Biochemist: The target is CheX from Rhodobacterales, possibly a single domain of it: MMTITYKLPGHLDSAVAAPLASELTDRCGQPICIDAGEVTFVGTLPLQILVAARKQWAEDEQSFQIAPLSQAFVASVEGLGVSLQDINATDTGLAAGEGRA

The starting nanobody, numbered sequentially along its chain, is: QVQLVESGGGSVQPGESLRLSCQASGRTISTFLLAWYRQAPGKQRELVARINPKDGTDYGDSAWGRFTISRDNTRNTVYLQMTSLNVEDTAVYYCNGRDLSGGIGGPSNTYWGRGTQVTVSS

Structure prediction before any mutation:
């Protein structure tokens, strides 16, 4: 299978922004599903990196999805004024299918 | 300053194999997204295979199951191993590289080789 899964750390503050950017950069060019199910907090800079990654994957015509989501992930993202659709994040349970458009 | 030079193309019969090489100069390829594209006469250029810095790969539909992309950072070279070649694989094959060192959202430059001809005929 071509789609990889990348699990986000639980606490996404400014300290993890650079490592997050590096990990996503190194995985460009292939379909990705980002697991946000255990996220407890998302700060502004990590969120900006996710938004930029969504755009990069779209330019590469590659699937980019964030699923599953924790409630804290959803609250953080929406609290910062970003819609879940802007980063192709799906508020799904364990049964959600990745890679399905 | 970055240059990509393909080699290893040629004429083969259906069912045979070829390995293409793409030698990079000017920068190391360790942070590059590297790819092979091909273009047959009268057709649009299409992705054949792509490999990222974590060795994650993606293959175009035409290459599925028959071609393997790989790289050797110490030789600054990316390869395309092609097997079970058929006439529809006849094309110019191009090496492509995108420098990812600027990171997500940062500037990136894309480089193309001049291409190498692969001809499959009976």
């Amino acid at each position: 299978m071509m789609t990889i899964t990348y699990k986000l750390p639980g606490h996404l503050d400014s300290a993890v922004a650079a490592p997050l950017a590096s990990e996503l950069t190194d995985r460009c060019g292939q379909p990705i599903c980002i697991d946000a199910g255990e996220v407890t907090f998302v700060g502004t800079l990590p969120l900006q990196i996710l938004v930029a990654a969504r755009k990069q994957w779209a330019e590469d015509e590659q699937s980019f999805q964030i699923a599953p989501l924790s409630q804290a992930f959803v609250a953080s993202v929406e609290g910062l004024g970003v819609s879940l659709q802007d980063i192709n994040a799906t508020d799904t349970g364990l049964a959600a299918g990745e890679g399905r458009a | 300053q970055v240059q990509l030079v393909e080699s290893g193309g040629g004429s083969v019969q259906p069912g045979e194999s070829l390995r293409l090489s793409c030698q990079a100069s000017g920068r190391t390829i360790s942070t590059f997204l590297l790819a092979w594209y091909r273009q047959a006469p009268g057709k649009q250029r299409e992705l054949v295979a792509r490999i990222n810095p974590k060795d994650g790969t993606d293959y175009g539909d035409s290459a599925w199951g028959r071609f393997t992309i790989s790289r050797d950072n110490t030789r600054n070279t990316v390869y395309l191993q092609m097997t079970s070649l058929n006439v529809e694989d006849t094309a110019v094959y191009y090496c492509n590289g995108r420098d990812l060192s600027g990171g997500i959202g940062g500037p990136s430059n894309t480089y193309w080789g001049r291409g190498t001809q692969v001809t499959v005929s009976s």

Structural biologist: Every structure and outcome here is a computed prediction, with no experimental test behind it.

Biochemist: What does L33T + G56H do to the binder?

Structural biologist: The modelled interaction gets much weaker. L33, in CDR1, rests against the target's G29, while G56, in CDR2, only grazes the target's Q30. The edited binder cannot be placed reliably. Lost hydrophobic contact or added bulk could be responsible, but the pair doesn't reveal which.

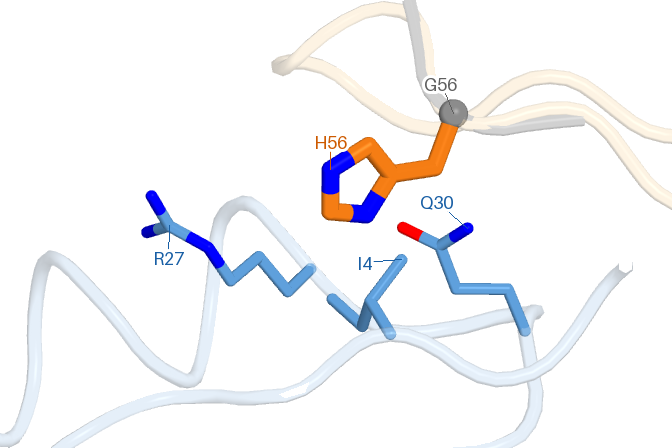
G56H overlaid on the earlier pose near target I4, R27 and Q30, with the old side chain gray, the new one orange and target residues blue. Dashes in these pictures mark polar contacts in a single prediction; a bond that most other predictions lack is treated as absent in the text.

Biochemist: And L100V + I104E, in CDR3?

Structural biologist: That is expected to reduce affinity sharply. L100 touches the target's T25, and I104 nestles among the target's L24, T25, A52, A53 and Q56. No dependable pose remains. A charge probably suits that largely nonpolar patch poorly, though the shorter valine may also contribute.

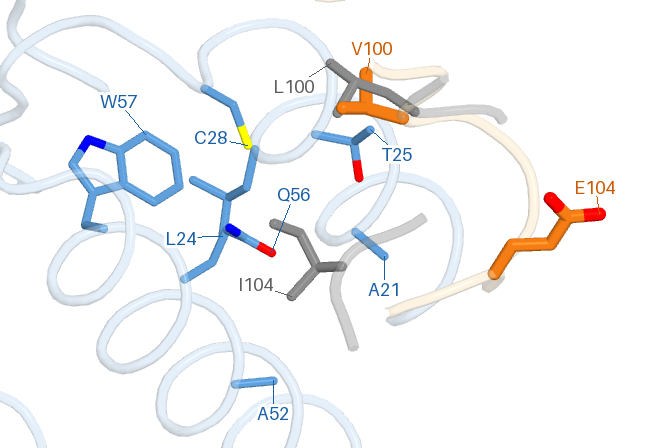
L100V + I104E overlaid on the earlier pose, near target L24, T25, A52 and Q56.

Biochemist: How about R50W, in CDR2?

Structural biologist: The predicted effect is strongly negative. The arginine lies against the target's G29, and with tryptophan the binder's placement becomes uncertain. Glycine leaves the backbone exposed for a close approach, which a large, rigid ring may obstruct.

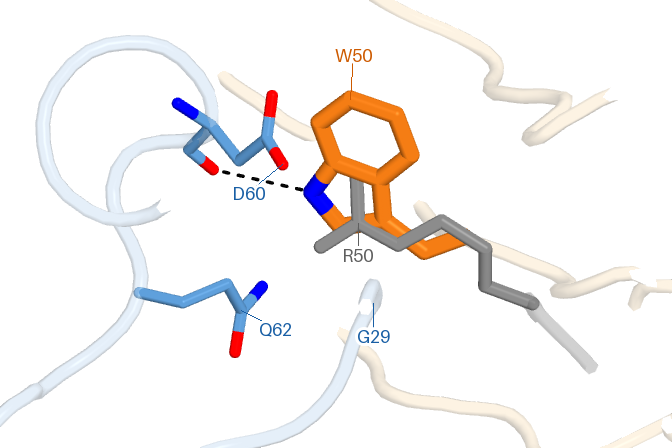
R50W with target G29, D60 and Q62.

Biochemist: What happens with D58L, also in CDR2?

Structural biologist: It is predicted to be harmful. The aspartate hydrogen-bonds to the target's Q62, whereas leucine merely brushes the target's G29, P31 and Q62. It seems to give up a polar contact without gaining a snug fit.

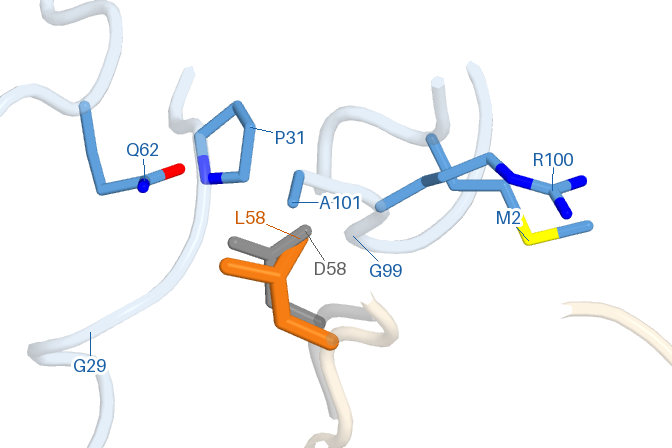
D58L with target G29, P31 and Q62.

Biochemist: What about N52A, in the same loop?

Structural biologist: The modelled interaction weakens greatly. N52 hydrogen-bonds to the backbone of the target's D26, R27 and C28, and to its Q30. Alanine has no side-chain donor or acceptor, and no clear binding mode emerges. The amide probably anchors CDR2 where this target helix runs into a loop.

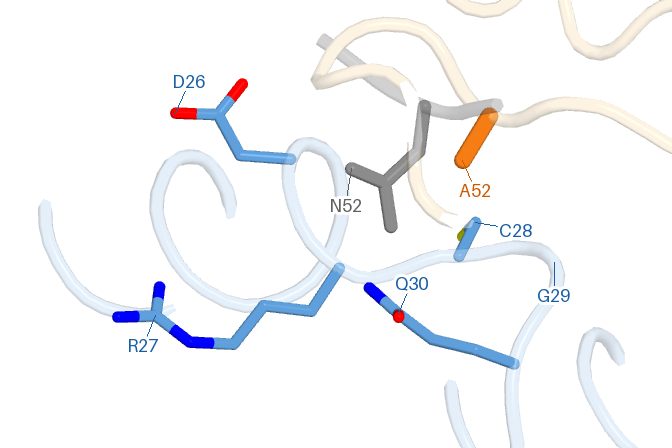
N52A with target D26, R27, C28 and Q30.

Biochemist: What comes of G103S + I104V, in CDR3?

Structural biologist: A large drop in affinity is expected. G103 skims the target's T25, while I104 sits in the patch around the target's L24 and A53. The variant has no trustworthy pose. Valine may underfill the patch, or serine may disfavor a loop shape that glycine allows; their effects can't be separated.

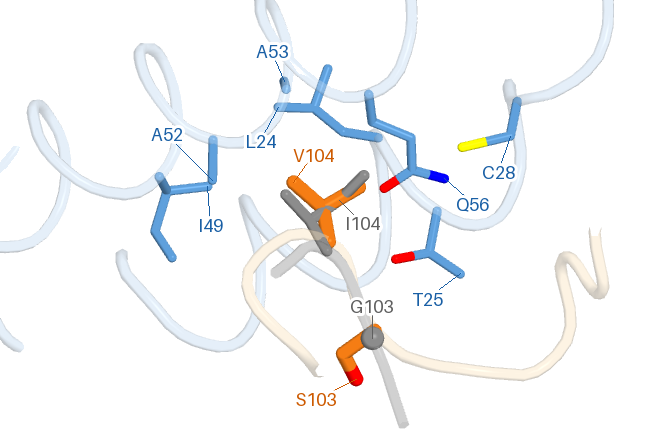
G103S + I104V with target L24, T25, A52 and A53.

Biochemist: And K54G, in CDR2?

Structural biologist: The predicted effect is negative. K54 leans on the target's D26, forming a salt bridge and a backbone hydrogen bond with it, although it also sits near the like-charged R27 of the target. Glycine leaves the pose unresolved, perhaps because it removes the side chain and loosens the loop.

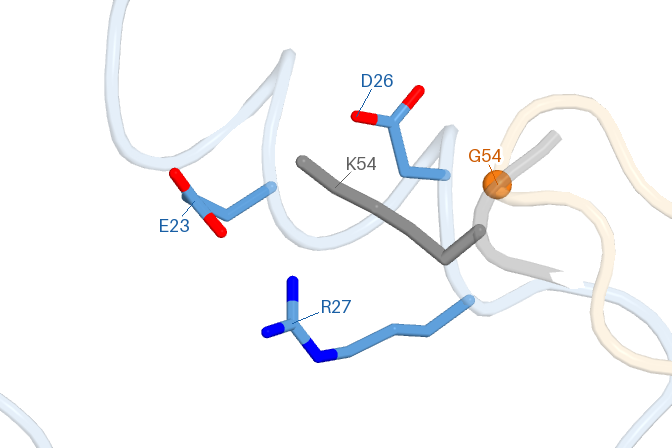
K54G with target E23, D26 and R27.

Biochemist: What if that edit is K54L instead?

Structural biologist: This too is expected to reduce affinity, and the docking is again uncertain. Leucine offers hydrocarbon surface but cannot pair with the target's D26. Bulk alone apparently doesn't replace lysine's reach and positive charge.

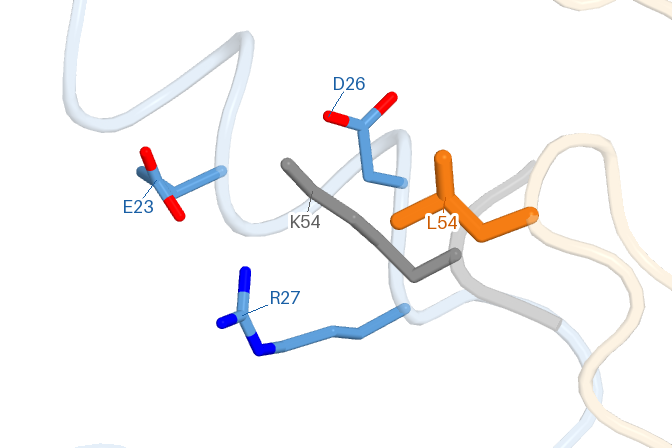
K54L with target E23, D26 and R27.

Biochemist: How does R50L fare?

Structural biologist: It is predicted to be harmless, with no real gain. Leucine keeps the contact with the target's G29 and adds its Q62. The binder's L33 now meets the target's D60, and the binder's D58 settles against the target's P31 and Q62. Arginine's charge therefore looks dispensable. The starting sequence remains the best design so far.

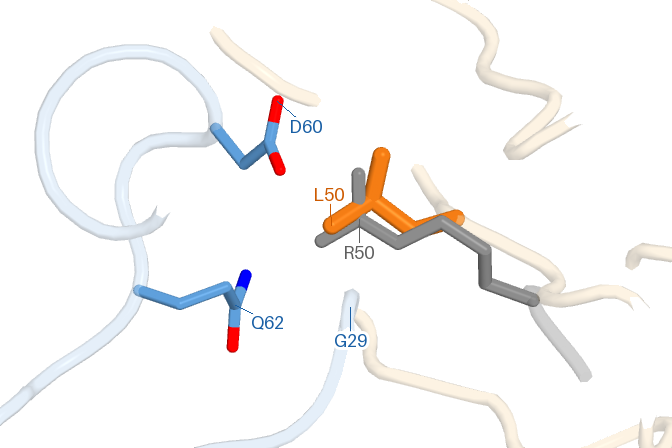
R50L with target G29, D60 and Q62.

Biochemist: What about D58T + I104F?

Structural biologist: The modelled interaction is about as strong as before, so neither edit is kept. Position 58 trades its hydrogen bond with the target's Q62 for one with the G29 backbone. F104 spreads across the same patch, reaching the target's C28 and W57, but lacks isoleucine's backbone hydrogen bond to T25. The binder's N52 also loses its bond to the target's D26. Gains and losses may cancel.

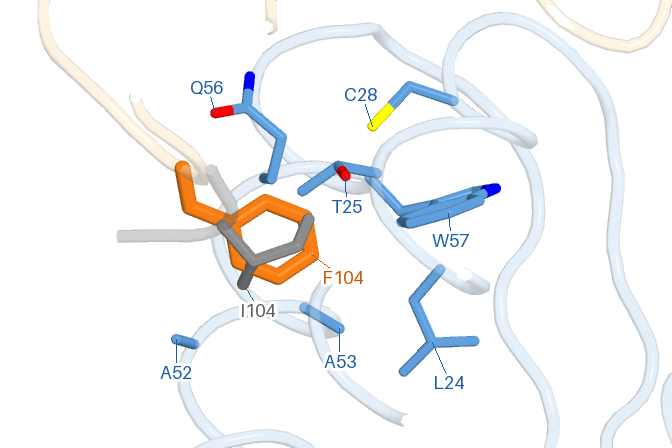
I104F with target L24, T25, C28, A53 and W57.

Biochemist: And D58Y?

Structural biologist: It is expected to enhance affinity. In place of aspartate's hydrogen bond to the target's Q62, tyrosine lies against the target's M1, P31 and Q62. Aromatic rings pair well with proline and methionine, and this broad face plausibly fits where leucine only brushed the surface. Although the binder's I104 loses touch with the target's Q56, this becomes the best design so far.

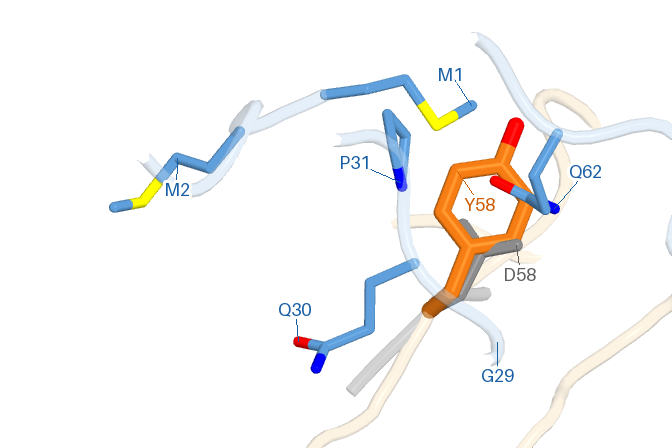
D58Y with target M1, P31 and Q62.

Biochemist: With Y58 in place, what does K54D do?

Structural biologist: It is predicted to be very harmful. In this background K54 still rests on the target's D26, though without a clear salt bridge. With aspartate, the complex can't be modelled with confidence. Repulsion between the neighboring carboxylates would explain why this costs more than glycine or leucine did.

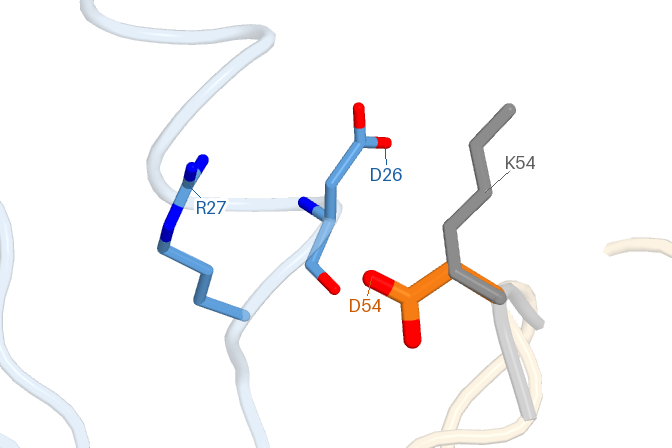
K54D overlaid on the earlier pose, beside target D26 and R27.

Biochemist: And R98E, in CDR3?

Structural biologist: The modelled interaction becomes far weaker. R98 forms a salt bridge with the target's D60, and the glutamate variant finds no convincing pose. The reversal probably turns attraction into repulsion, especially as the target's E59 and E61 make this stretch strongly acidic.

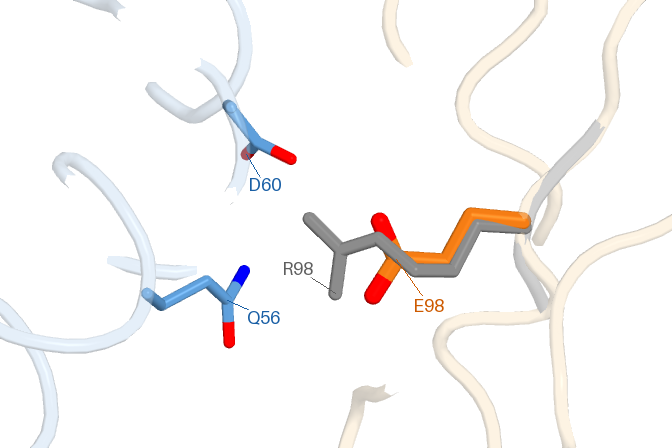
R98E overlaid on the earlier pose, beside target Q56 and D60.

Biochemist: What is the effect of L33F?

Structural biologist: The predicted effect is heavily negative. Leucine's contact with the target's G29 gives way to an ill-defined pose. Phenylalanine is also hydrophobic, so the likelier problem is a ring too large or too flat for the space against the target's loop.

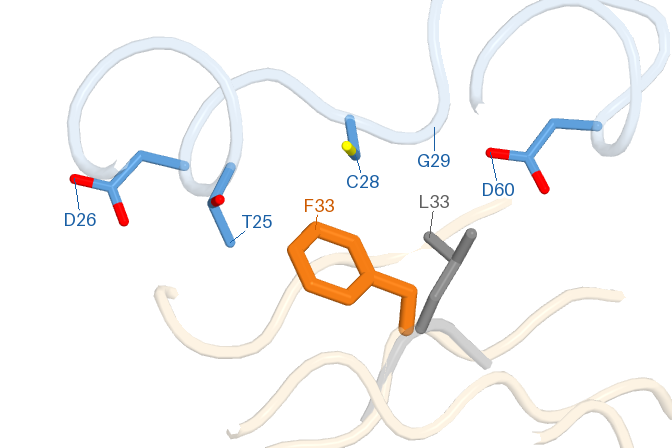
L33F with target C28, G29 and D60.

Biochemist: How about N52Y?

Structural biologist: It is expected to reduce affinity greatly. Here N52 hydrogen-bonds to the backbone of the target's D26 and C28, and tyrosine leaves no reliable arrangement. Its hydroxyl can hydrogen-bond, but presumably sits much too far out to stand in for the compact amide.

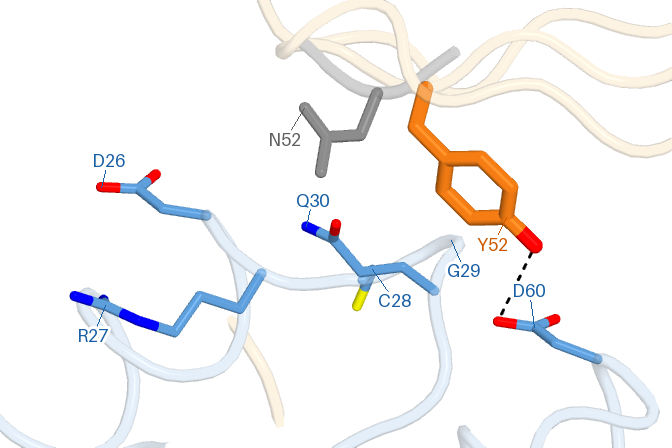
N52Y with target D26, R27, C28 and Q30.

Biochemist: What does G105L + N109E do in CDR3?

Structural biologist: The modelled interaction gets stronger. G105 hardly meets the target's A52 and Q56, whereas leucine reaches Q48 and I49 on that helix, extending the hydrophobic contact. Position 109 has no steady partner before or after. The binder's R98 gains a hydrogen bond to the target's Q56, while I104 loses its packing against the target's T25. The contacts suggest the leucine matters, but neither edit is tried alone. Both join Y58 in the best design so far.

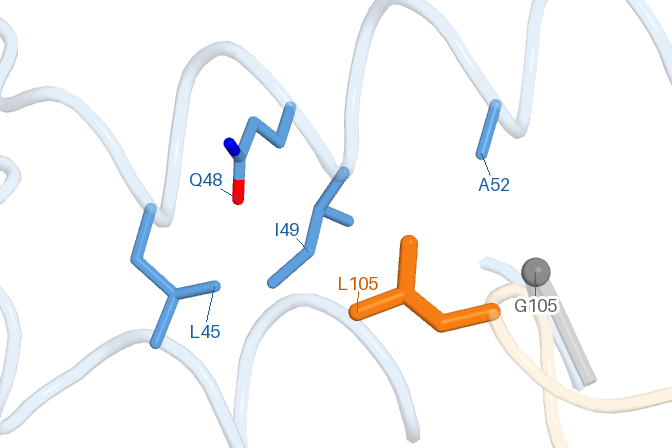
G105L with target L45, Q48, I49 and A52.

Biochemist: On that background, what about R50N?

Structural biologist: It is predicted to be helpful. The arginine now touches the target's G29 and D60, hydrogen-bonding to the D60 backbone. Asparagine keeps the G29 contact and bonds to that residue's backbone instead. The binder's L33 gains contact with the target's C28 and D60, and framework Y37 with the target's E61, although the binder's N52 and R98 lose their bonds to the target's Q30 and Q56, respectively. A compact polar residue may let the surfaces close in, consistent with leucine being tolerated and tryptophan not. N50 is carried forward.

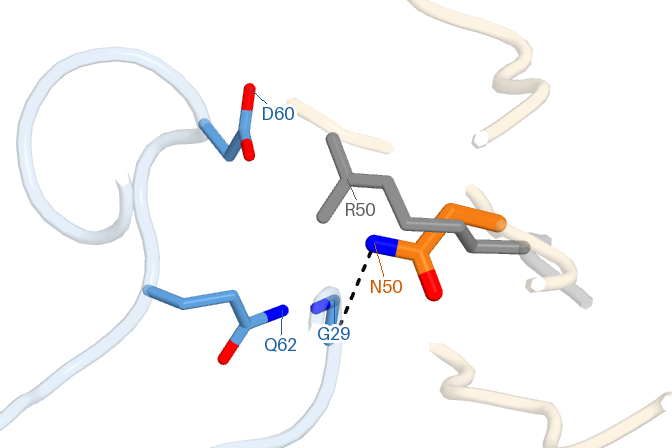
R50N with target G29, D60 and Q62.

Biochemist: And N52L?

Structural biologist: The predicted effect is sharply negative. Leucine still touches the target's C28 but cannot make the hydrogen bonds to the D26 and C28 backbone. The binder's L33, K54 and T57 also lose contacts with the target's D60, D26 and Q30, respectively, while Y58 picks up that Q30. Since leucine is close to asparagine in size, the amide itself appears to matter.

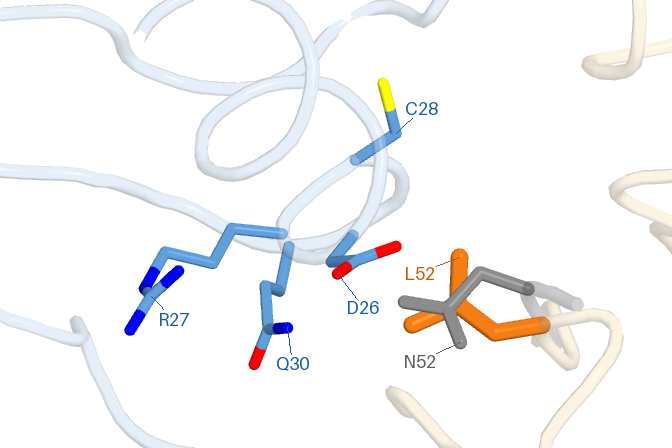
N52L with target D26, R27, C28 and Q30.

Biochemist: What happens with Y58L?

Structural biologist: The modelled interaction gets considerably weaker. Leucine keeps the target's M1 and P31 but loses Q62. The binder's L33 and N52 also part from the target's C28, and Y37 from the target's E61. Tyrosine's larger face may help seat the whole interface, which fits leucine's earlier showing here.

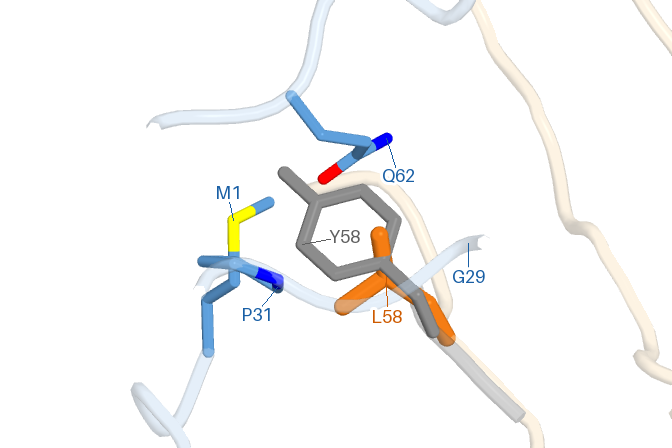
Y58L with target M1, P31 and Q62.

Biochemist: Which design is best overall?

Structural biologist: The one carrying R50N + D58Y + G105L + N109E. It is expected to bind far more strongly than the start, and its interface is modelled with confidence. Its sequence is: QVQLVESGGGSVQPGESLRLSCQASGRTISTFLLAWYRQAPGKQRELVANINPKDGTYYGDSAWGRFTISRDNTRNTVYLQMTSLNVEDTAVYYCNGRDLSGGILGPSETYWGRGTQVTVSS

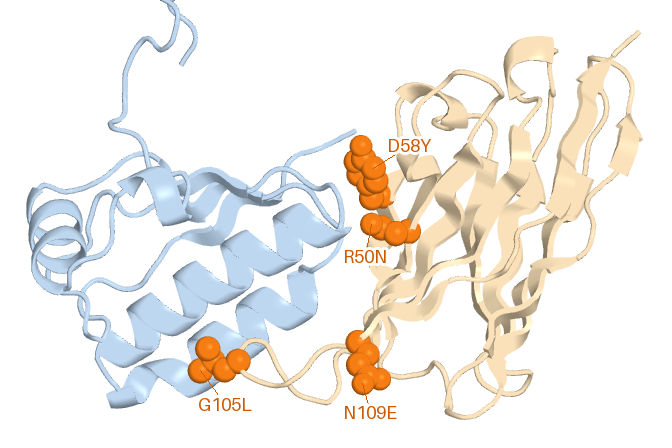
The whole final complex, with the target pale blue, the binder pale orange and side chains that differ from the start as orange spheres.

Biochemist: So what does this target want from a binder?

Structural biologist: The predictions favor a close, hydrogen-bonded fit to the target's D26 to P31 stretch. That means asparagine at binder position 52, a compact side chain at 50, best of all asparagine, and leucine at 33, with the backbone of the binder's T57 bonding to the target's Q30. Tyrosine is preferred at binder position 58, covering the target's M1, P31 and Q62.

They also favor positive charges facing the target's acids: the binder's K54 beside D26, its R98 pairing with E59 and D60, and its framework R45, never varied, pairing with E61. Hydrophobic CDR3 residues complete the site, with L100 on the target's T25 and C28, I104 on its I49, A52 and A53, and L105 on its Q48 and I49, although the evidence for these comes from paired edits.

On the binder, the predictions argue against acids at 54 and 98, and probably at 104, against large rings at 33 and 50, against leucine at 58, and against giving up the lysine at 54 or the amide at 52.